# Designing a minibinder against a bacterial monooxygenase

Target monooxygenase: MSSHPAHLTVIARFKARPGKEAIVRRELTALVAPTRAEKGCLNYDLHVSTDDPAAFLFHENWESEADLERHLQSAHVQAWRERSCELLAEPGEITRWWQTG

Starting binder: SEEEAEDIKAILKIIKAGEAVFQEKAENGELDELMKRFKKEEIAIPVEVLKESEEQSEEIKEILAIYEKELKELEEAEQ

Predicted complex (target, then binder):
Amino acid sequence: MSSHPAHLTVIARFKARPGKEAIVRRELTALVAPTRAEKGCLNYDLHVSTDDPAAFLFHENWESEADLERHLQSAHVQAWRERSCELLAEPGEITRWWQTG
Amino acid sequence: SEEEAEDIKAILKIIKAGEAVFQEKAENGELDELMKRFKKEEIAIPVEVLKESEEQSEEIKEILAIYEKELKELEEAEQ
């Protein structure tokens, strides 16, 4: 019987308000080390757009949906969330994907 | 400035919140393997923030020591 792929892919996108690009980058970077230490984190990679210095993206893979949910409830993610409304031009967008190729 | 100080405090809050996860990895003997997955700048930025912090509590000093040890190991691995 078919089953889910080995892991869950997540794309998280953030758009900094004008003038907040540097602080957003620093706060998102601070999430990297503790997130990679979490159970089930396979990668957690921060990117900035080649065209828009205010646009940031995390490419992530998790062993399971439960691991992702635990991450989203973690203290370090919650600490970032407390700041995100002030710093982001729009709410952050988190999308989930299964790999097919 | 006051805005810059608030930014530093916010970053510190994220770093402090993540400390327990690192402690768990260290207790399980898994920290060395984890650190192979980092680029130098991913550790160097938190170290810079911790050093710029006006908060000089024992908690901050302990966190900084952990990150500086890992940064040194990453720099040595590059050689």
């Amino acid at each position: 019987m078919s089953s889910h792929p080995a892991h869950l892919t997540v794309i998280a996108r953030f758009k900094a308000r004008p003038g907040k690009e540097a602080i957003v980058r620093r706060e998102l970077t601070a999430l990297v080390a503790p997130t990679r230490a979490e159970k089930g984190c396979l990668n957690y990679d921060l990117h900035v757009s080649t065209d828009d210095p205010a646009a940031f993206l995390f490419h992530e893979n998790w062993e399971s949906e439960a691991d992702l949910e635990r991450h989203l409830q973690s203290a370090h993610v919650q600490a970032w969330r407390e700041r995100s409304c002030e710093l982001l031009a729009e709410p952050g967008e988190i999308t989930r994907w299964w790999q097919t190729g | 400035s006051e805005e810059e100080a608030e930014d530093i405090k916010a970053i510190l809050k994220i770093i402090k919140a993540g400390e327990a996860v690192f402690q768990e990895k260290a207790e399980n003997g898994e920290l060395d393997e984890l650190m192979k997955r980092f680029k130098k700048e991913e550790i160097a930025i938190p170290v810079e923030v911790l050093k710029e912090s006006e908060e000089q509590s024992e908690e901050i000093k302990e966190i900084l020591a952990i990150y500086e040890k890992e940064l040194k190991e990453l720099e040595e691995a590059e050689q």

All structures and outcomes here come from computation, not from experiment.

## Trial 1: leucine in place of Ala5 and Ile11, lysine in place of Ala20

Of these binder residues, only Ile11 keeps steady contact, with target Ile23 and Arg26. What do the mutations do?

Prediction: The variant ranks about the same, so the starting design remains the incumbent, the best so far. Leu11 keeps both contacts and adds target Glu27, while binder Phe22 loses target Pro34. A similar hydrophobic side chain seems acceptable at position 11.

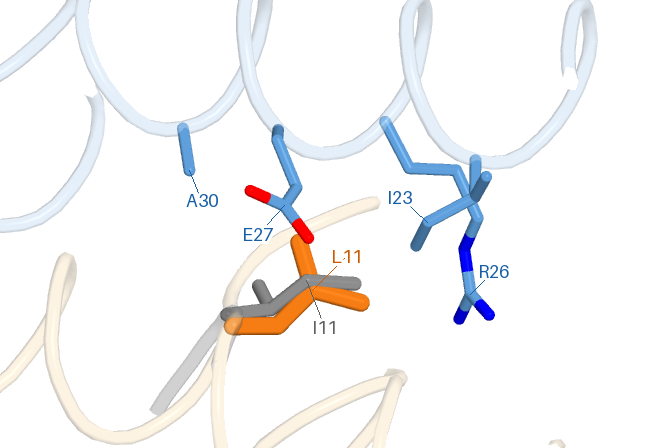
Leucine (orange) in place of Ile11 (gray), with target Ile23, Arg26 and Glu27 (blue). Each close-up shows one of several predicted models, with close polar atoms joined by dashes; the text follows the consensus of the predictions, so the two can differ.

## Trial 2: aspartate in place of Glu3, glutamate in place of Asp7, serine in place of Ile11

Glu3 and Asp7 form salt bridges with target Lys20 and Arg83, and Ile11 rests on target Ile23 and Arg26. How does the variant fare?

Prediction: It ranks worse. Both bridges go, although Glu7 pairs with target Arg26. Ser11 touches only that arginine, and binder Lys13 leaves target Ala79. Altered acid reach and reduced hydrophobic cover may both contribute.

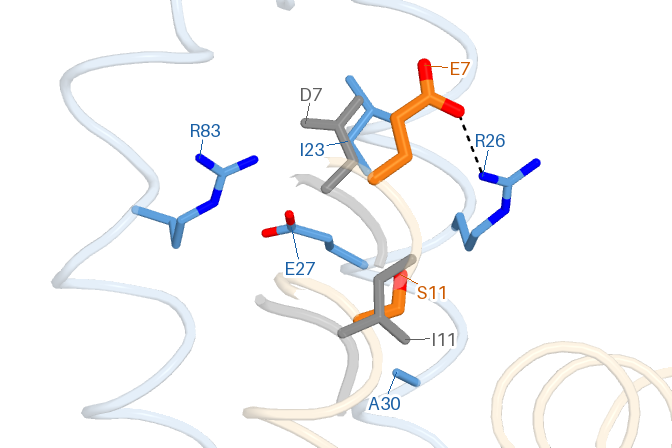
Serine in place of Ile11 and glutamate in place of Asp7, with target Ile23, Arg26 and Arg83.

## Trial 3: aspartate in place of Glu3, methionine in place of Val21, threonine in place of Leu34

Glu3 pairs with target Lys20, Val21 meets target Ala37 and Glu38, and Leu34 meets target Arg36 and Ala37. What follows?

Prediction: The design ranks far worse. Asp3 and Thr34 make no lasting contact, perhaps being too short. Met21 touches target Pro34, Glu38 and His76, but binder Phe22 and Phe38 lose packing around target Ala33.

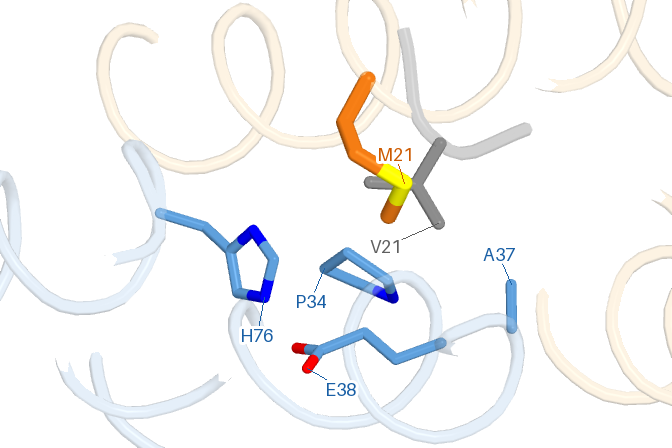
Methionine in place of Val21, with target Pro34, Glu38 and His76.

## Trial 4: asparagine in place of Ala10, isoleucine in place of Val21, leucine in place of Tyr67

Ala10 touches target Arg83, Val21 meets target Ala37 and Glu38, and Tyr67 grazes target Ala33 and Pro34. Where does this variant rank?

Prediction: Far worse. Asn10 keeps its contact, Ile21 retains only target Ala37, and Leu67 is out of touch. These small losses hardly explain the drop.

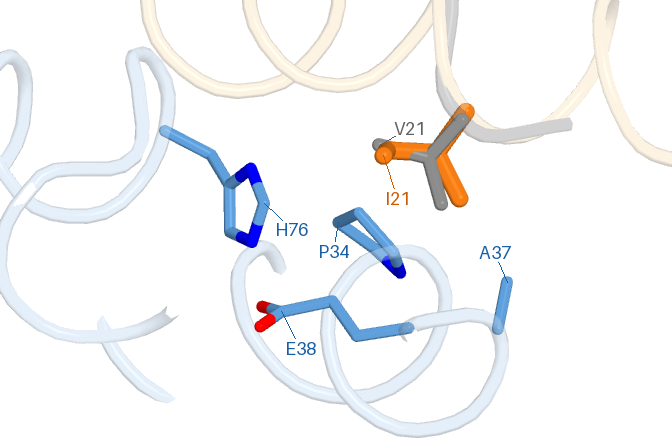
Isoleucine in place of Val21, with target Ala37 and Glu38.

## Trial 5: glutamate in place of Asp7, leucine in place of Ala17, phenylalanine in place of Lys25

Asp7 contacts target Ile23 and Arg83, Ala17 lies against target Ala75 and His76, and Lys25 against target Ala37. What do larger side chains bring?

Prediction: A far worse rank, with no reliable placement on the target. Leucine may crowd the target helix, though its effect is not isolated.

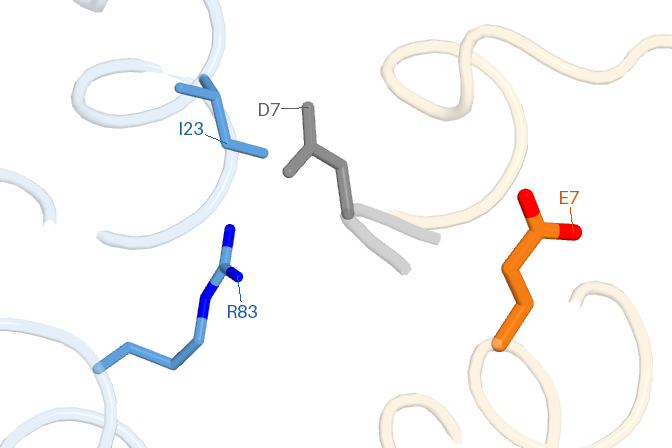
Glutamate in place of Asp7, overlaid on the earlier pose, with target Ile23 and Arg83.

## Trial 6: glutamine in place of Ile14, histidine in place of Gly18, leucine in place of Ile43

Ile14 nestles among target Glu27, Ala30, Leu31, Ala79 and Trp80. Gly18 skims target Pro34 and His76, and Ile43 skims target Ala33. What happens?

Prediction: This variant ranks far worse, and its position is uncertain. A polar amide probably suits the largely hydrophobic pocket poorly, and histidine may lack room.

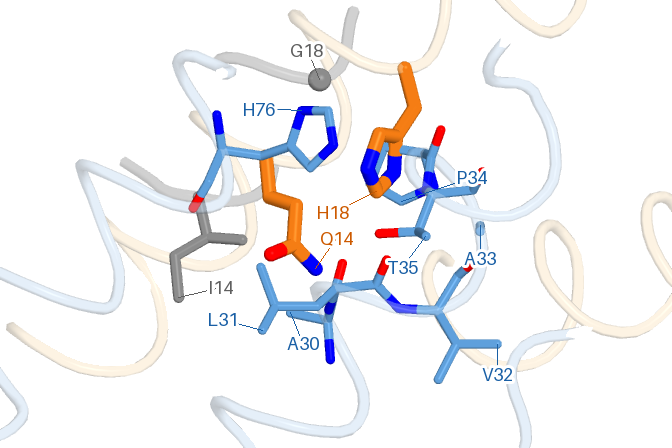
Glutamine in place of Ile14 and histidine in place of Gly18, overlaid on the earlier pose, with target Leu31, Pro34 and His76.

## Trial 7: glycine in place of Ala17, leucine in place of Ile45, methionine in place of Ile63

Ala17 meets target Ala75 and His76, Ile45 meets target Thr29, and Ile63 has no steady partner. How does the design respond?

Prediction: It ranks better and becomes the incumbent, carrying all three mutations forward. Leu45 spans target Arg26, Thr29 and Ala30, and binder Glu48 gains a salt bridge to that arginine. Gly17 only brushes its neighbours, and Met63 stays off the target. Leucine's different branching may spread its packing, but no mutation is tested alone.

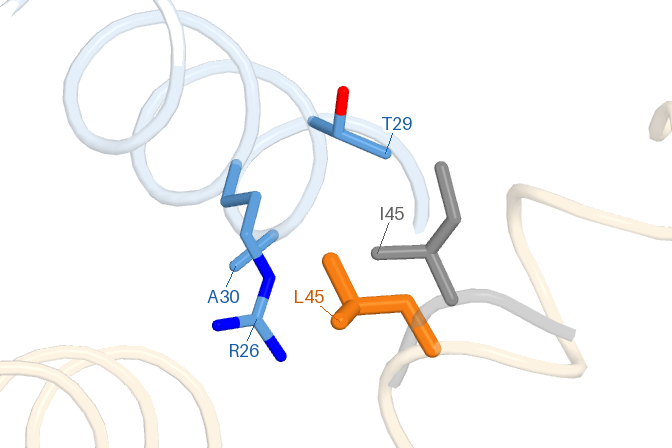
Leucine in place of Ile45, with target Arg26, Thr29 and Ala30.

## Trial 8: leucine in place of Ile11, lysine in place of Ile66, glutamine in place of Glu68

Ile11 rests on target Ile23 and Arg26, while the other two sit off the interface in helix 3. Does the rank move?

Prediction: It is essentially unchanged, and the incumbent stays. Leu11 again adds target Glu27, while binder Tyr67 loses target Ala33. The extra contact apparently offers little.

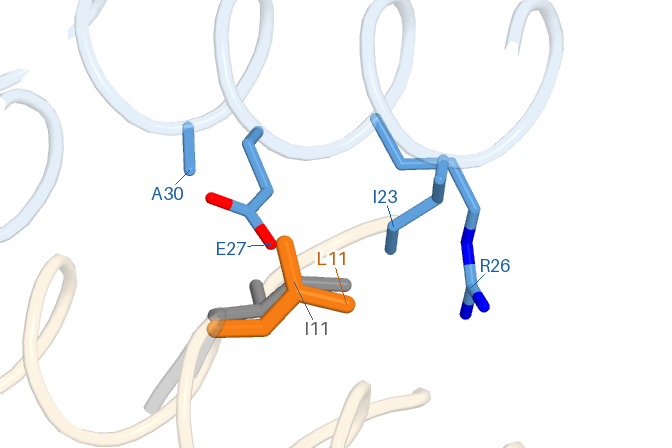
Leucine in place of Ile11, with target Ile23, Arg26 and Glu27.

## Trial 9: leucine in place of Ile11 and Lys16, glutamate in place of Ala77

Only Ile11 holds steady contacts, with target Ile23 and Arg26. What does this combination do?

Prediction: It ranks far worse and yields no dependable pose. Since Leu11 is tolerated twice, suspicion falls on its companions, though contacts offer no explanation.

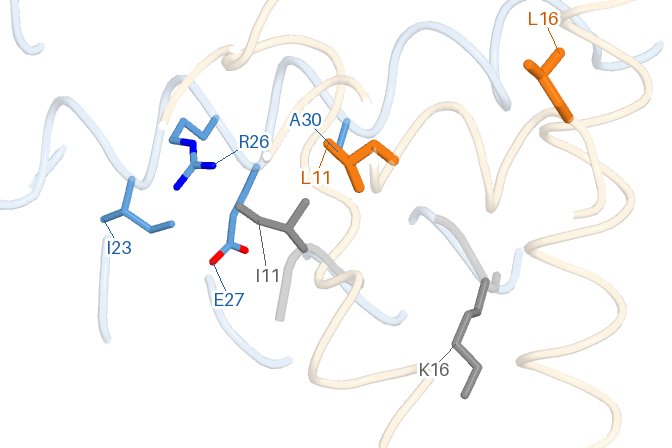
Leucine in place of Ile11 and Lys16, overlaid on the earlier pose, with target Ile23 and Arg26.

## Trial 10: leucine in place of Ile11 and Phe38, lysine in place of Ala20

Phe38, in helix 2, lies against target Ala33 and Arg36. Ile11 meets target Ile23 and Arg26, and Ala20 has no partner. What results?

Prediction: The rank is far worse and the pose unresolved. Leu11 and Lys20 are tolerated in the binder of trial 1, so losing the aromatic ring is the likeliest cause.

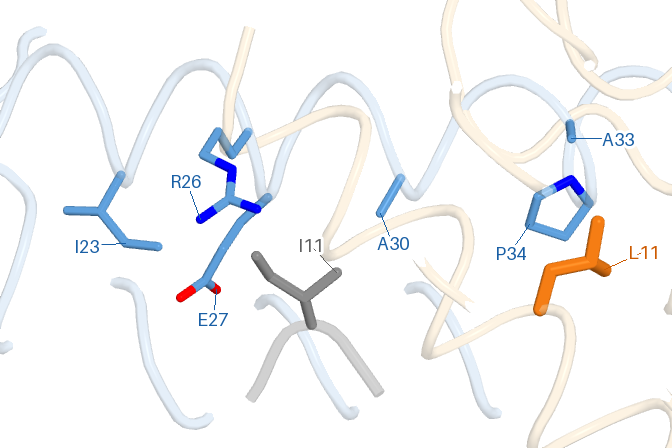
Leucine in place of Ile11, overlaid on the earlier pose, with target Ile23 and Arg26.

## Trial 11: isoleucine in place of Met35, asparagine in place of Glu42, leucine in place of Pro46

In helix 2, Glu42 touches target Val32 and forms a salt bridge with target Arg36. Met35 and Pro46 lack steady contacts. How does the variant compare?

Prediction: It ranks better, and all three mutations enter the incumbent. Ile35 reaches target Ala37, Asn42 grazes target Ala30, Ala33 and Pro34, and Leu46 has no partner. Target Ala37 also gains packing from binder Phe38, and its backbone now hydrogen-bonds with binder Lys25. Binder Glu52 pairs with target Arg26, while binder Leu34 loses its contacts. Replacing proline may let the helix settle differently, but the credit cannot be divided.

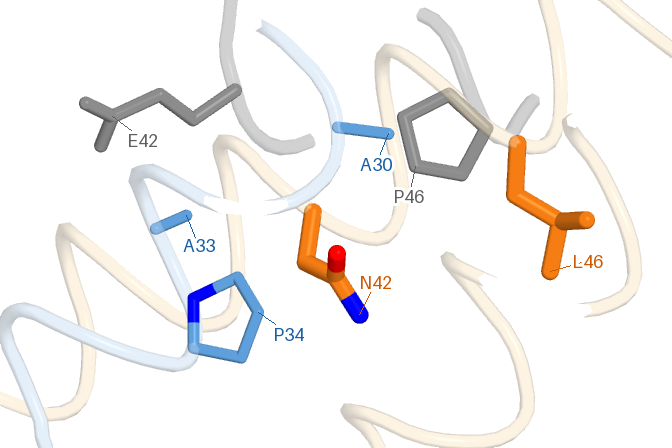
Asparagine in place of Glu42 and leucine in place of Pro46, the old binder overlaid on the new pose, with target Ala30, Ala33 and Pro34.

## Trial 12: leucine in place of Ile11 and Phe38, lysine in place of Glu70

Phe38 now covers target Ala33, Arg36 and Ala37. Ile11 meets target Ile23 and Arg26, and Glu70 lies off the interface. What is the effect?

Prediction: The design ranks far worse, without a trustworthy pose. As in trial 10, leucine may be unable to replace the ring's broad surface.

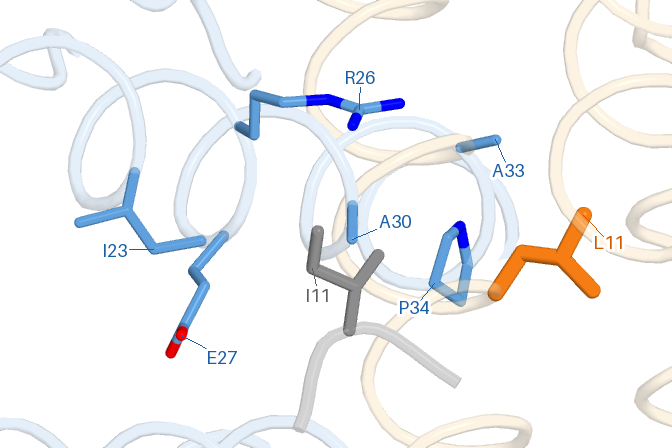
Leucine in place of Ile11, overlaid on the earlier pose, with target Ile23 and Arg26.

## Trial 13: aspartate in place of Glu6, methionine in place of Ile14, arginine in place of Lys25

Glu6 brushes target Arg83, Ile14 fills the pocket by target Leu31 and Trp80, and Lys25 hydrogen-bonds to the backbone of target Ala37. How do chemically similar residues rank?

Prediction: Worse. All three keep the same partners, so the contacts leave this unexplained. Flexible methionine might fit the pocket less snugly.

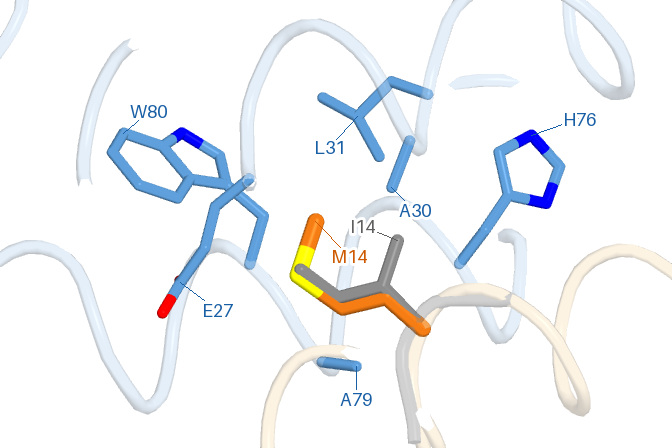
Methionine in place of Ile14, with target Leu31, Ala79 and Trp80.

## Trial 14: glutamate in place of Lys13, valine in place of Ile14, tryptophan in place of Phe38

Lys13 touches target Ala79 and pairs with target Glu82, Ile14 occupies the pocket, and Phe38 covers target Ala33, Arg36 and Ala37. What follows?

Prediction: The variant ranks far worse and cannot be placed reliably. Charge repulsion, an underfilled pocket and an oversized ring are all plausible causes.

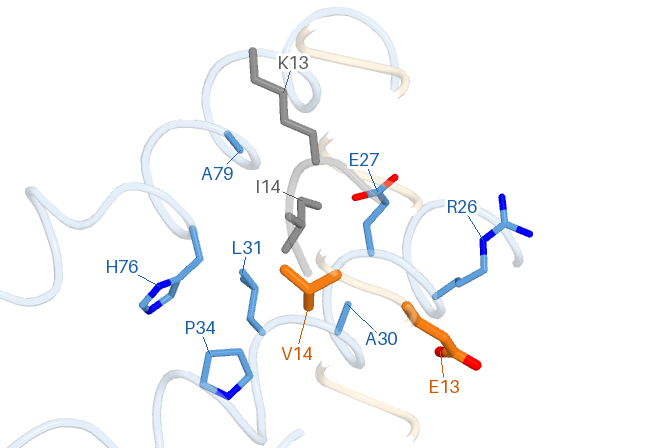
Valine in place of Ile14 and glutamate in place of Lys13, with target Ala30, Leu31 and Ala79.

## Trial 15: glutamate in place of Ala10, arginine in place of Lys13, threonine in place of Asn42

Ala10 meets target Arg83, Lys13 meets target Ala79 and Glu82, and Asn42 skims target Ala30, Ala33 and Pro34. How does this set fare?

Prediction: It ranks far worse, leaving the pose in doubt. Although glutamate could pair with the target arginine, it may be too bulky at position 10. Its companions could also be responsible.

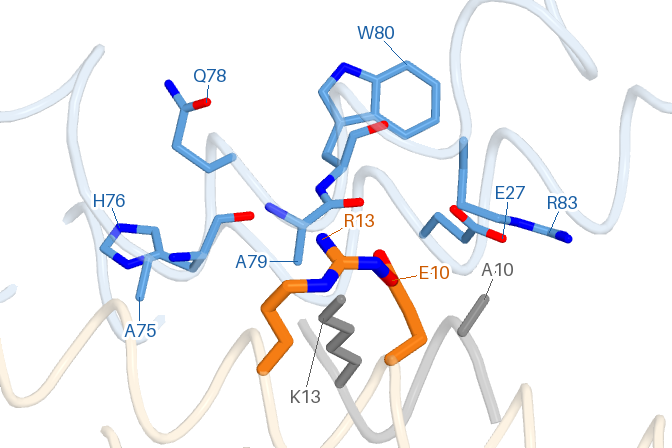
Arginine in place of Lys13 and glutamate in place of Ala10, overlaid on the earlier pose, with target Ala79 and Arg83.

## Trial 16: glutamate in place of Ala10, lysine in place of Ile14, leucine in place of Glu48

Ala10 touches target Arg83, Ile14 sits by target Leu31 and Trp80, and Glu48 now only grazes target Arg26. What happens?

Prediction: The rank is far worse, and no clear complex emerges. Burying lysine's charge in a hydrophobic pocket is probably costly, and Glu10 remains suspect.

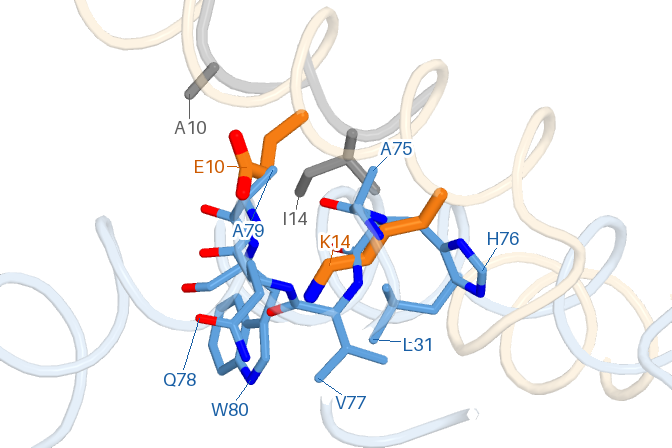
Lysine in place of Ile14 and glutamate in place of Ala10, overlaid on the earlier pose, with target Leu31, Ala79 and Trp80.

## Trial 17: arginine in place of Glu3, histidine in place of Ile15, tyrosine in place of Phe38

Glu3 pairs with target Lys20, Ile15 brushes target Ala30, and Phe38 covers target Ala33, Arg36 and Ala37. Where does this design rank?

Prediction: Far worse, with no settled placement. Arg3 may repel the target lysine, and histidine and tyrosine add polarity where hydrophobic surfaces may be preferred.

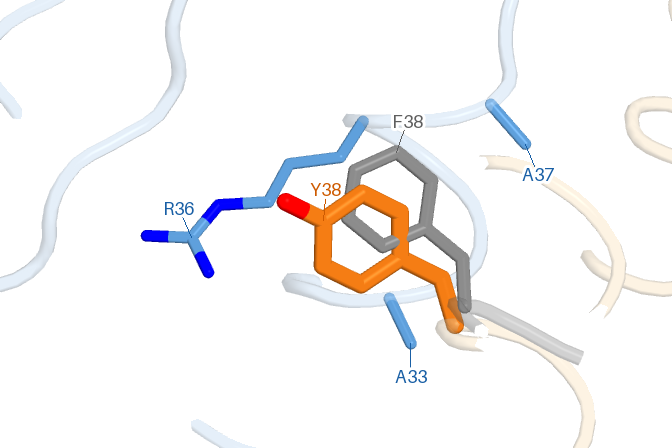
Tyrosine in place of Phe38, overlaid on the earlier pose, with target Ala33, Arg36 and Ala37.

## Trial 18: glutamate in place of Ala10, Ile11 and Val49

Ala10 touches target Arg83, Ile11 rests on target Ile23 and Arg26, and Val49 skims the latter. What do three acids do here?

Prediction: The variant ranks far worse, and its pose is unreliable. Nearby arginines apparently cannot compensate for lost hydrophobic packing or partly buried charges.

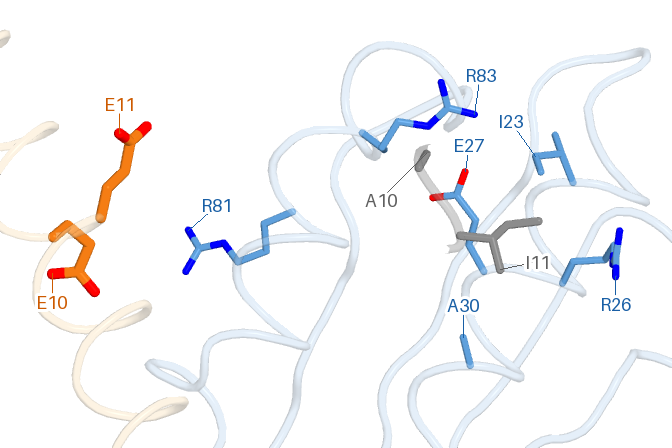
Glutamate in place of Ile11 and Ala10, overlaid on the earlier pose, with target Ile23, Arg26 and Arg83.

## Trial 19: isoleucine in place of Lys39, glutamate in place of Gln56, aspartate in place of Glu59

None of these residues steadily touches the target. How does the design respond?

Prediction: It ranks far worse, though the new residues also stay off the target. Binder Phe22, Ile35 and Phe38 lose target Pro34, Ala37 and Arg36 respectively, while binder Phe38 and Glu41 gain target Pro34 and Ala33. An indirect shift of helix 2 may be responsible.

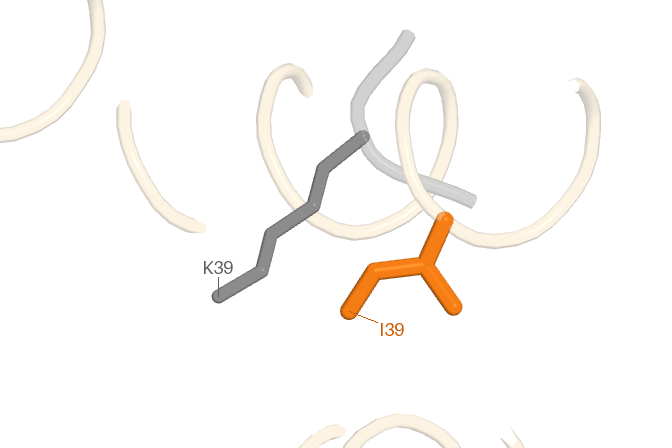
Isoleucine in place of Lys39, the old binder overlaid on the new pose, with no target residue near enough to draw.

## The final design

The overall best is the incumbent from trial 11, which includes the mutations of trial 7 and ranks far better than the start. Its interface is predicted with confidence.

Final binder: SEEEAEDIKAILKIIKGGEAVFQEKAENGELDELIKRFKKENIALLVEVLKESEEQSEEIKEMLAIYEKELKELEEAEQ

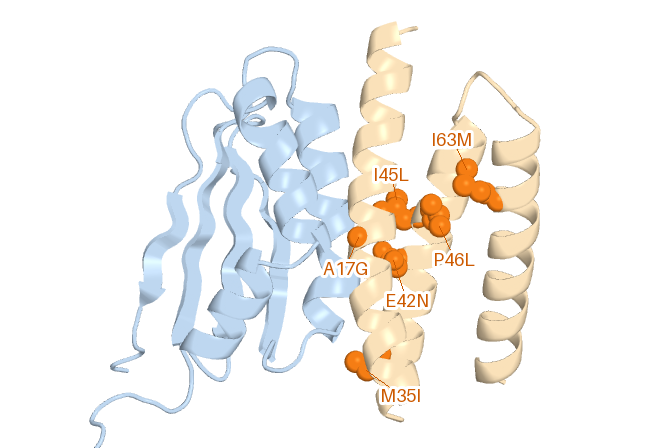
The final complex, with the target pale blue, the binder pale orange and side chains that differ from the start as orange spheres.

## What this target wants

In binder helix 1, the predictions favor isoleucine at 14 for the pocket around target Leu31 and Trp80, isoleucine or leucine at 11, and small residues at 10, 17 and 18. Around this core, binder Glu3, Asp7 and Lys13 complement target Lys20, Arg83 and Glu82.

The target patch from Ala33 to Glu38 favors hydrophobic cover from binder Val21, Phe22, Ile35 and Phe38, plus a backbone hydrogen bond from binder Lys25. Further along helix 2, Leu45 meets target Ala30 and Glu52 pairs with target Arg26.

The predictions disfavor polar residues at binder positions 11 and 14, larger polar ones at 10, reversed charges at 3 and 13, and every tested replacement of Phe38. Because the mutations come in groups, each of these preferences is an inference, and even positions without target contacts cannot be assumed free to change.